A minibinder for the ethyl tert-butyl ether degradation protein EthD

The binder covered a largely helical surface of the ethyl tert-butyl ether degradation protein EthD from Hyphomicrobiales, where alanines and larger nonpolar side chains lay among acidic and basic residues. Every structure and outcome here came from a model's prediction of the interface, and none from an experiment.

The target sequence, possibly a single domain of the protein, was: MIKSIALLTRKDGMTREEFLRHWVDDHAPMALSVPGLRRYVLSLIVDEPSRADIPDQQVQADGIAELWYDDKASMQQALESPEMKALRAHGAIFIGRIKMFITEEKVIIAGGQAA

The starting binder, 94 residues long, was: SRAERELAALLRTERELVERSLARDGIYLTGEEVRRLVKDAEDRYYALQRMAKRPHSRADKRIIVRALVQEEAIIEARRAQGFSDEEIYFRPLN

Predicted starting complex, target first:
């Protein structure tokens, strides 16, 4: 399983409320039509703790987007789709900076299905 | 149509900005390639506008259209340089 992680910083001069409206209300629903996209999660940052023994990394993030695909072929199908291209183009309205990582998960503790 | 003429006018202004940005990355397109990319961006923009819960401002329209044109221009340039689709879609686009 492949997971894409994007650290998002809002545009200069944009309020957090305006960013969340664009991101959560307008942007996220467009992902429902993307082929090959298995799971899509918006991680809203609620706290930024630090450690006294390890210096902070210099990161300014207003949100974290997480996208799962079964494999590289599914991710490529999604990236080539008009739906994903529209999603990324819409993101340019409210994202001022972005850092993306493509990862392979190594699951240590498997989650169960919640009731 | 009126929406098509408005978009074409926006893209003529944005064309120069896109071309300068791509030239900084060493990417040069023919007039035919630019015309095709503009048409594809127009089609995608109208589809996006129909799906939007709220109308886009003029500034938002410009941003969306520019992003669509720039992405496709980079993809076309990488194909012309001999990159495979895997190399194009799994390499960072700058």
């Amino acid at each position: 399983m492949i997971k894409s992680i994007a650290l998002l910083t809002r545009k200069d001069g944009m309020t957090r409320e305006e960013f969340l409206r664009h991101w959560v209300d307008d942007h996220a629903p467009m992902a429902l039509s993307v082929p090959g996209l298995r799971r899509y999660v918006l991680s809203l940052i609620v706290d930024e703790p630090s450690r006294a023994d390890i210096p902070d990394q210099q990161v300014q993030a207003d949100g974290i987007a997480e996208l799962w695909y079964d494999d590289k072929a599914s991710m490529q199908q999604a990236l080539e789709s008009p739906e994903m291209k529209a999603l990324r183009a819409h993101g340019a309205i409210f994202i001022g900076r972005i850092k993306m990582f493509i990862t392979e998960e190594k699951v240590i503790i498997a989650g169960g299905q919640a009731a | 149509s009126r929406a098509e003429r408005e978009l074409a006018a926006l893209l003529r202004t944005e064309r120069e900005l896109v071309e300068r940005s791509l030239a900084r990355d060493g990417i040069y397109l023919t007039g035919e390639e630019v015309r095709r990319l503009v048409k594809d961006a127009e089609d995608r923009y109208y589809a996006l506008q129909r799906m939007a819960k709220r109308p886009h401002s003029r500034a938002d329209k410009r941003i969306i259209v520019r992003a669509l044109v720039q992405e496709e221009a980079i993809i076309e340039a990488r194909r012309a340089q001999g990159f495979s689709d895997e190399e194009i879609y799994f390499r960072p686009l700058n």

At the start, the binder's third helix laid Asp60, Ile63, Ile64, Ala67 and Leu68 over a patch formed by the target's Ala89, Ala92 and Ile93. Further along that helix, Glu71 and Glu72 made salt bridges with the target's Arg88 and Lys85. The fourth helix covered parts of the target between Lys72 and Glu80, and Arg54, in a binder loop, paired with the target's Asp26. Each mutant was made from the incumbent, the best design up to that point, and compared with it.

The first mutant combined Asp43Glu with His56Tyr and was predicted to strengthen binding. Position 43, in the binder's second helix, had no lasting contact with the target as either acid. In the loop after that helix, His56 had only grazed the target's His90 and Ile93, whereas tyrosine rested against both. The binder's Tyr89 also picked up the target's Gln76. A larger aromatic ring covering more surface was the likelier source of the gain, although neither swap was tried alone. Both were carried forward.

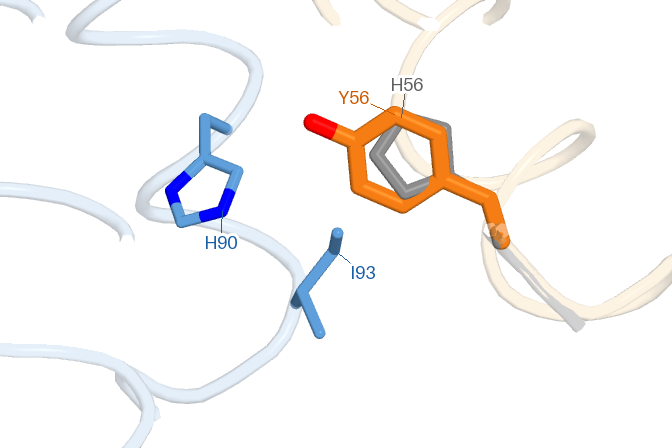
His56Tyr beside the target's His90 and Ile93, with the old side chain in gray, the new one in orange and target residues in blue. In every panel, a dashed line is a polar contact in that particular model; the description keeps to bonds found in a majority of the models.

Phe90Gln, in the binder's fourth helix, was also predicted to strengthen binding. The phenylalanine had lain against the target's Lys72 and Met75, while the glutamine held no consistent contact in this mutant. Next door, the binder's Tyr89 left the target's Gln76 and met Lys85. A polar side chain may have suited this partly polar spot, or removing the ring may have let Tyr89 settle better, but the contacts did not establish why. This mutant became the incumbent.

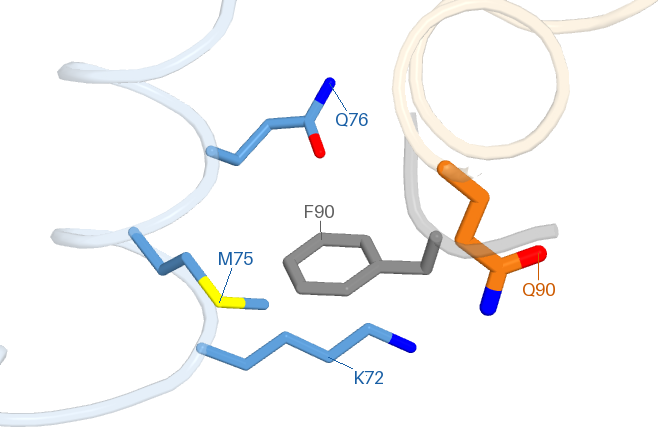
Phe90Gln with the target's Lys72, Met75 and Gln76.

The loop swap Lys53Ala was predicted to weaken binding. The binder's lysine had donated a hydrogen bond to the backbone of the target's Asp25, and alanine managed only a faint touch on Asp26. Losing that bond, along with a positive charge near these aspartates, was a plausible cost. Lys53 stayed.

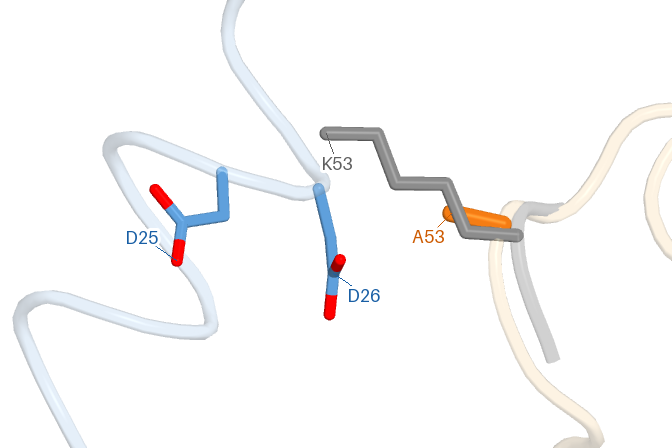
Lys53Ala with the target's Asp25 and Asp26.

Weaker binding was also predicted for Leu48Val, in the binder's second helix. Leucine had spanned the target's Met30 and Ala86, but the shorter valine reached only Ala86. The binder's Met51 gained contact with the target's Glu83 and Ala86 without making up the difference. The site seemed to need leucine's reach, and the swap was dropped.

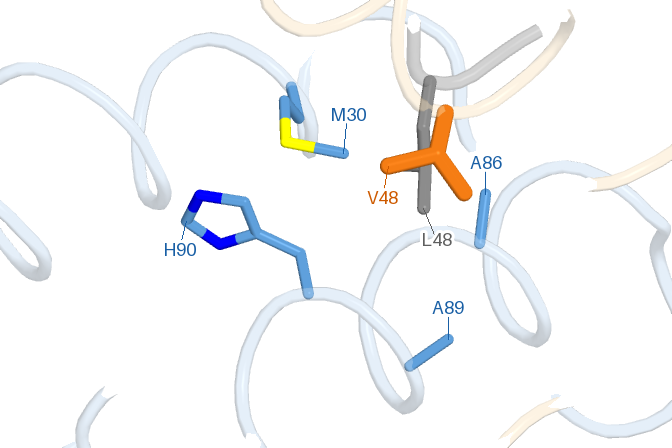
Leu48Val among the target's Met30, Ala86, Ala89 and His90.

Lys53Phe put an aromatic ring in the loop and was predicted to weaken binding. The ring leaned on the target's Pro29, but the hydrogen bond to the Asp25 backbone was gone. As with alanine, the polar, charged tip of lysine appeared to be what was missed, and a new nonpolar contact did not replace it. The incumbent was unchanged.

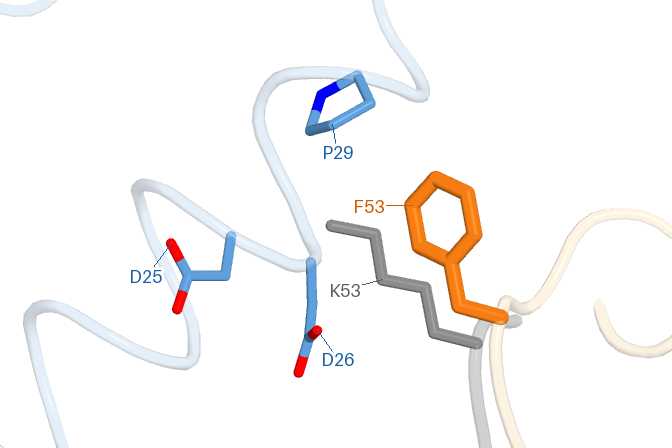
Lys53Phe near the target's Asp25, Asp26 and Pro29.

With Leu48Asn, the prediction was again for weaker binding. Asparagine kept contact with the target's Ala86 and formed a hydrogen bond to its backbone, and the binder's Met51 gained the same partners as in the valine mutant. Like valine, however, asparagine lost the target's Met30. That shared loss suggested that nonpolar contact with the methionine was worth more than the added bond, and Leu48 was retained.

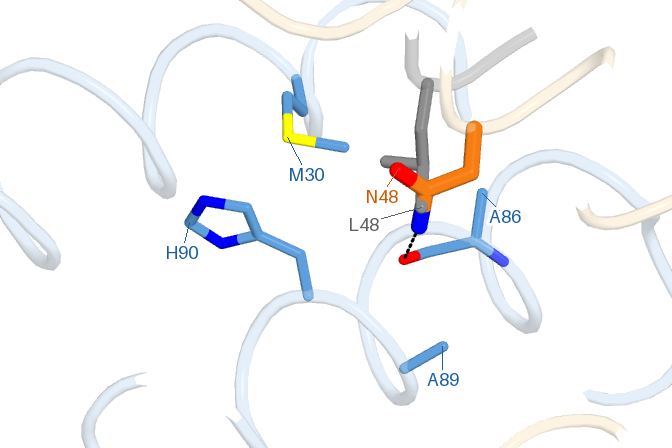
Leu48Asn among the target's Met30, Ala86, Ala89 and His90.

Arg44Tyr, one turn earlier in the same helix, was predicted to weaken binding. Arginine and tyrosine both lay against the target's Pro82 and Lys85. Around them, Lys85 lost contact with the binder's Tyr89 and gained it with Leu68. The swap removed a positive charge from beside the target's lysine, which might have been expected to help, but the rigid ring may have crowded its neighbors. It was not kept.

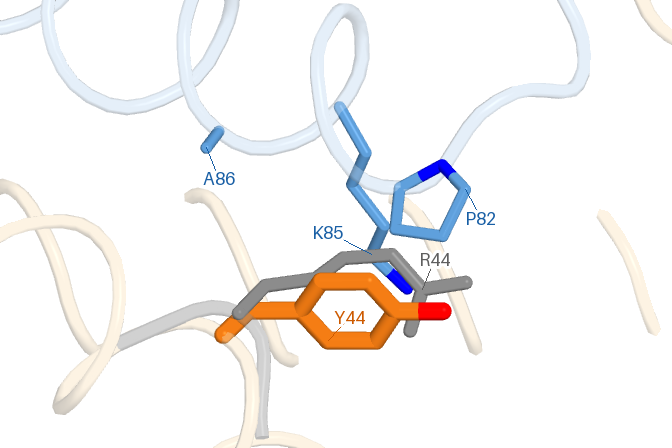
Arg44Tyr with the target's Pro82, Lys85 and Ala86.

The next mutant paired Asp60Tyr with Glu72Tyr, both in the binder's third helix, and was predicted to weaken binding severely. In the incumbent, Asp60 had touched the target's Ile93 and Glu72 had formed a salt bridge with Lys85. The mutant could not be placed on the target with any certainty, so its new contacts were unknown. Added bulk, the lost salt bridge or both could have been responsible. Neither swap went forward.

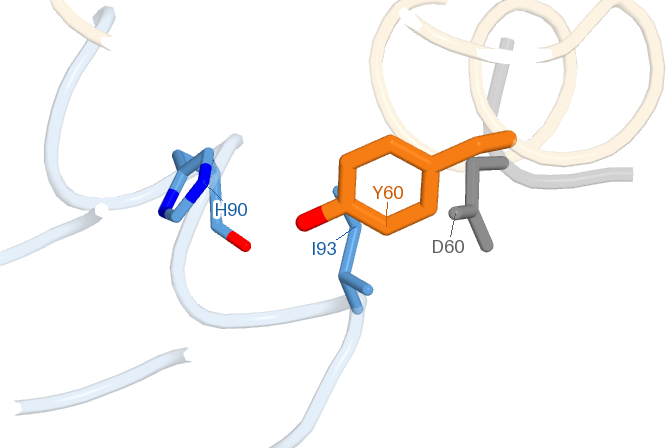
Asp60Tyr near the target's His90 and Ile93, with the mutant laid onto the earlier design's pose.

Glu71Asp together with Glu72Lys likewise brought a large drop in predicted binding. The binder's glutamates had paired with the target's Arg88 and Lys85, and this mutant also lacked a trustworthy docked position. Aspartate shortened the reach toward the arginine, while lysine put a positive charge where the target already had one. Disrupted charge pairing was a reasonable inference, though the blame could not be divided between the swaps. Both glutamates stayed.

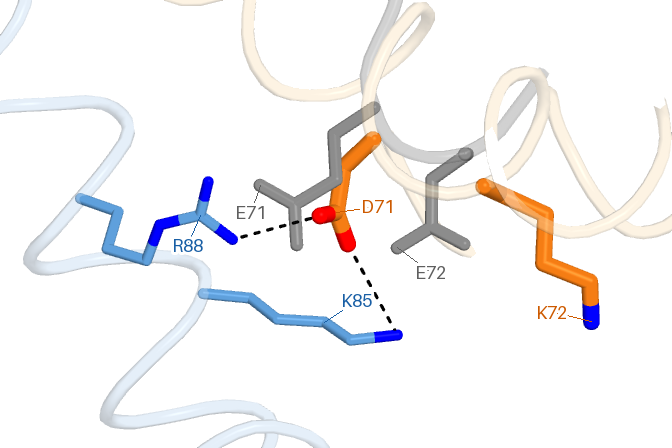
Glu71Asp and Glu72Lys with the target's Lys85 and Arg88.

Arg44Ser was predicted to strengthen binding. Serine gave up arginine's contact with the target's Lys85 but kept Pro82. More of the binder's second helix then engaged, with Glu43 and Ala47 meeting the target's Pro82 and Met51 reaching Ser33. Since tyrosine had also removed the positive charge and had fared worse, relief of repulsion was unlikely to be the whole story. A small side chain probably let the helix sit closer. The serine joined the incumbent.

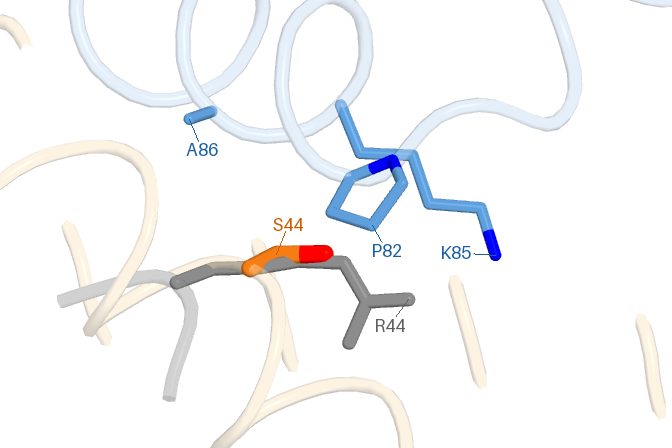
Arg44Ser with the target's Pro82, Lys85 and Ala86.

A mutant carrying Lys53Trp and Ile63Tyr was predicted to weaken binding greatly. The binder's Lys53, by now only brushing the target's Asp25, gave way to a tryptophan that lay against Asp26 and hydrogen-bonded to it. In the third helix, Tyr63 kept isoleucine's contacts with the target's Ala92 and Ile93 and added Lys11. Yet the binder's Glu43 and Ala47 came away from Pro82, and Leu48 lost Met30. One or both large rings may have gained local contact at the price of displacing the second helix. The pair was discarded.

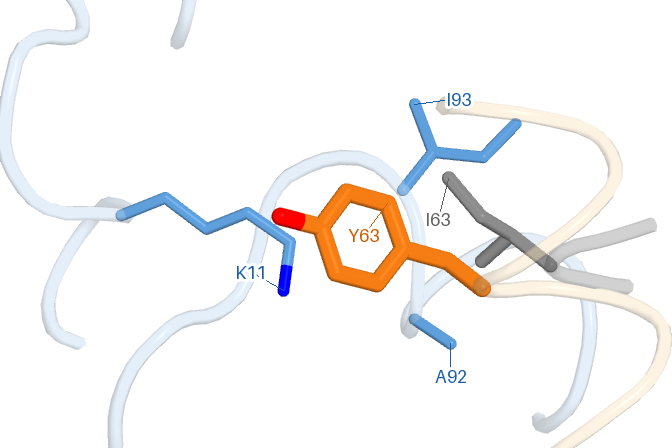
Ile63Tyr with the target's Lys11, Ala92 and Ile93.

For Ala47His combined with Glu86Asn, binding was predicted to weaken. The binder's Ala47 had fitted against the target's Pro82 and Glu83, and histidine kept only Glu83. The binder's Glu43 also lost Pro82, and Met51 lost Ser33 and Glu83. Position 86, in the fourth helix, merely skimmed the target's Gln76 before and after. The pattern pointed to histidine propping the second helix away, although a contribution from the other swap could not be excluded. Neither was adopted.

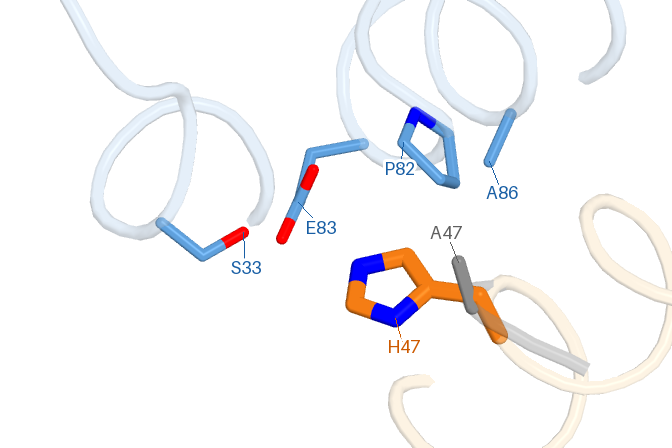
Ala47His with the target's Ser33, Pro82, Glu83 and Ala86.

On its own, Asp60Leu was predicted to weaken binding sharply. Leucine touched the target's Ile93 just as aspartate had, and the binder's Tyr56 gained a hydrogen bond to the target's His90. Farther off, the binder's Glu43 and Ala47 lost Pro82, and Met51 lost Ser33. The local contacts did not explain so large a penalty. Near the start of the third helix, aspartate may have helped set the shape of the helix and adjoining loop, a role the earlier tyrosine would also have lacked. Asp60 remained.

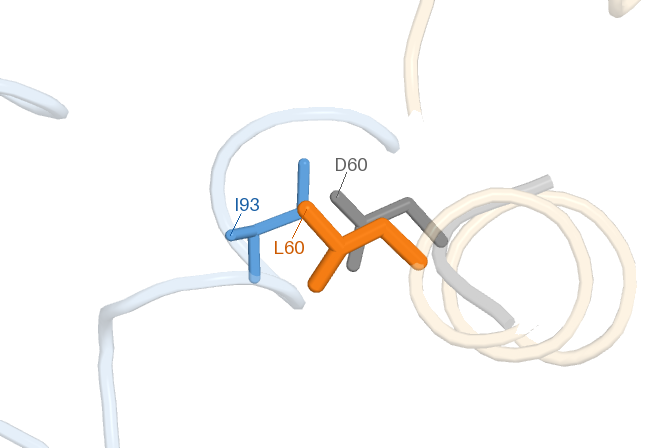
Asp60Leu beside the target's Ile93.

A large loss of predicted binding followed Ala47Glu as well. Where alanine had met the target's Pro82 and Glu83, glutamate found no stable partner, and the binder's Glu43 and Met51 shed the same contacts as in the histidine mutant. Both replacements were probably too big for this close approach, and glutamate would also have been repelled by the target's Glu83. The incumbent kept its alanine.

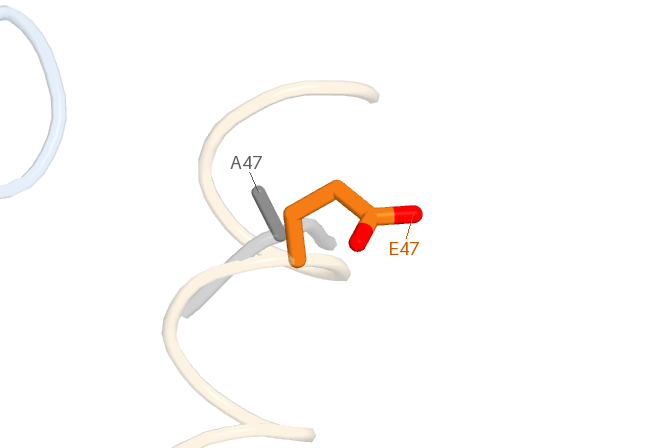
Ala47Glu, with the old binder laid onto the new pose and no target residue close enough to be drawn.

Ala52Ser, at the start of the loop after the binder's second helix, was predicted to strengthen binding. Both side chains made only glancing contact with the target's Met30. The visible difference was nearby, where the binder's Arg54 came to rest against the target's Asp26. Serine may have favored a loop shape that seated the arginine better, an indirect effect. It was carried forward.

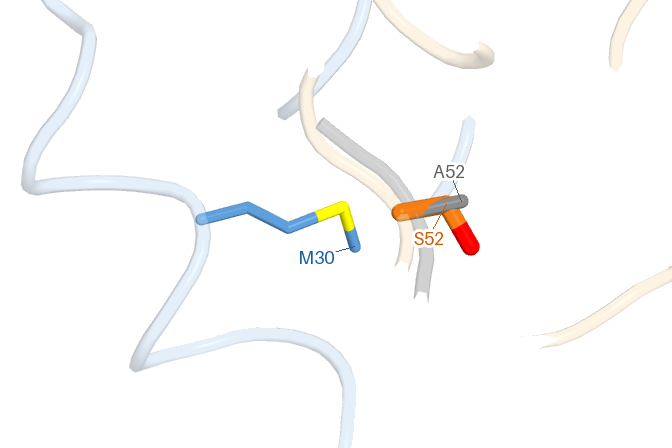
Ala52Ser beside the target's Met30.

Lys39Ala left predicted binding essentially unchanged. Neither side chain at this position in the binder's second helix made lasting contact with the target. The binder's Arg54 lost its close fit against the target's Asp26, with no clear cost, which cautioned against making too much of that contact in the previous mutant. The swap was not retained.

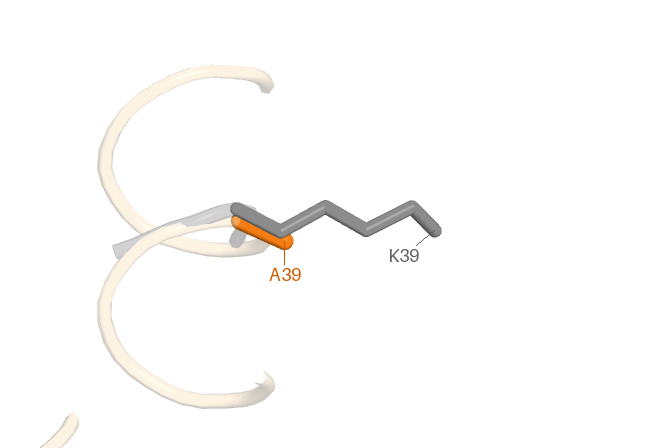
Lys39Ala, with no target residue close enough to be drawn.

The best design overall was the incumbent that emerged from Ala52Ser, carrying Asp43Glu, Arg44Ser, Ala52Ser, His56Tyr and Phe90Gln. It was predicted to bind far more strongly than the starting design, and its interface was modelled with confidence. In that model, the binder's Gln90 lay against the target's Met75 and hydrogen-bonded to Gln76, and Arg50 formed a salt bridge with the target's Glu83.

Its sequence was: SRAERELAALLRTERELVERSLARDGIYLTGEEVRRLVKDAEESYYALQRMSKRPYSRADKRIIVRALVQEEAIIEARRAQGFSDEEIYQRPLN

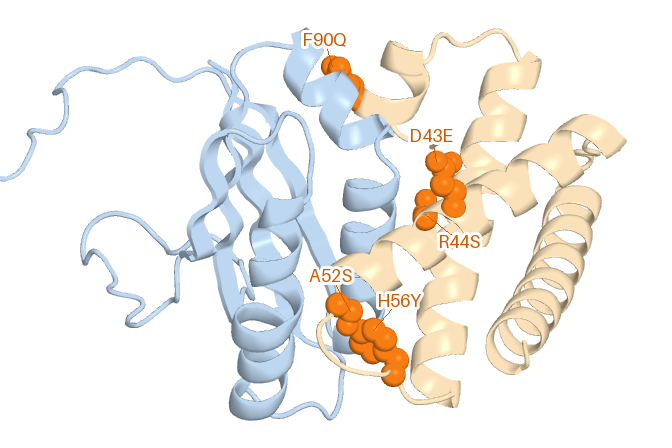
The whole final complex, with the target in pale blue, the binder in pale orange and the side chains that differ from the start as orange spheres.

Taken together, the predictions favored a binder whose second helix lay close to the target's Pro82 and Glu83, with small side chains at binder positions 44 and 47 and a leucine at 48 to reach the target's Met30 and Ala86. The target's patch from Ala89 to Ile93 was covered by the binder's Tyr56 and the aliphatic Ile63, Ile64, Ala67 and Leu68, while Tyr89 lay across the target's Leu79, Glu80 and Lys85. The best model paired opposite charges, with glutamates at binder positions 71 and 72 facing Arg88 and Lys85, and arginines at 50 and 54 facing Glu83 and Asp26. Serine at 52, lysine at 53, aspartate at 60 and glutamine at 90 were preferred to the nonpolar alternatives tried.

The predictions argued against bulk at binder positions 44 and 47, an acid at 47, a shorter side chain at 48, and disturbing the glutamate pair. They also gave no advantage to new local contacts that came at the expense of the second helix's fit against the target.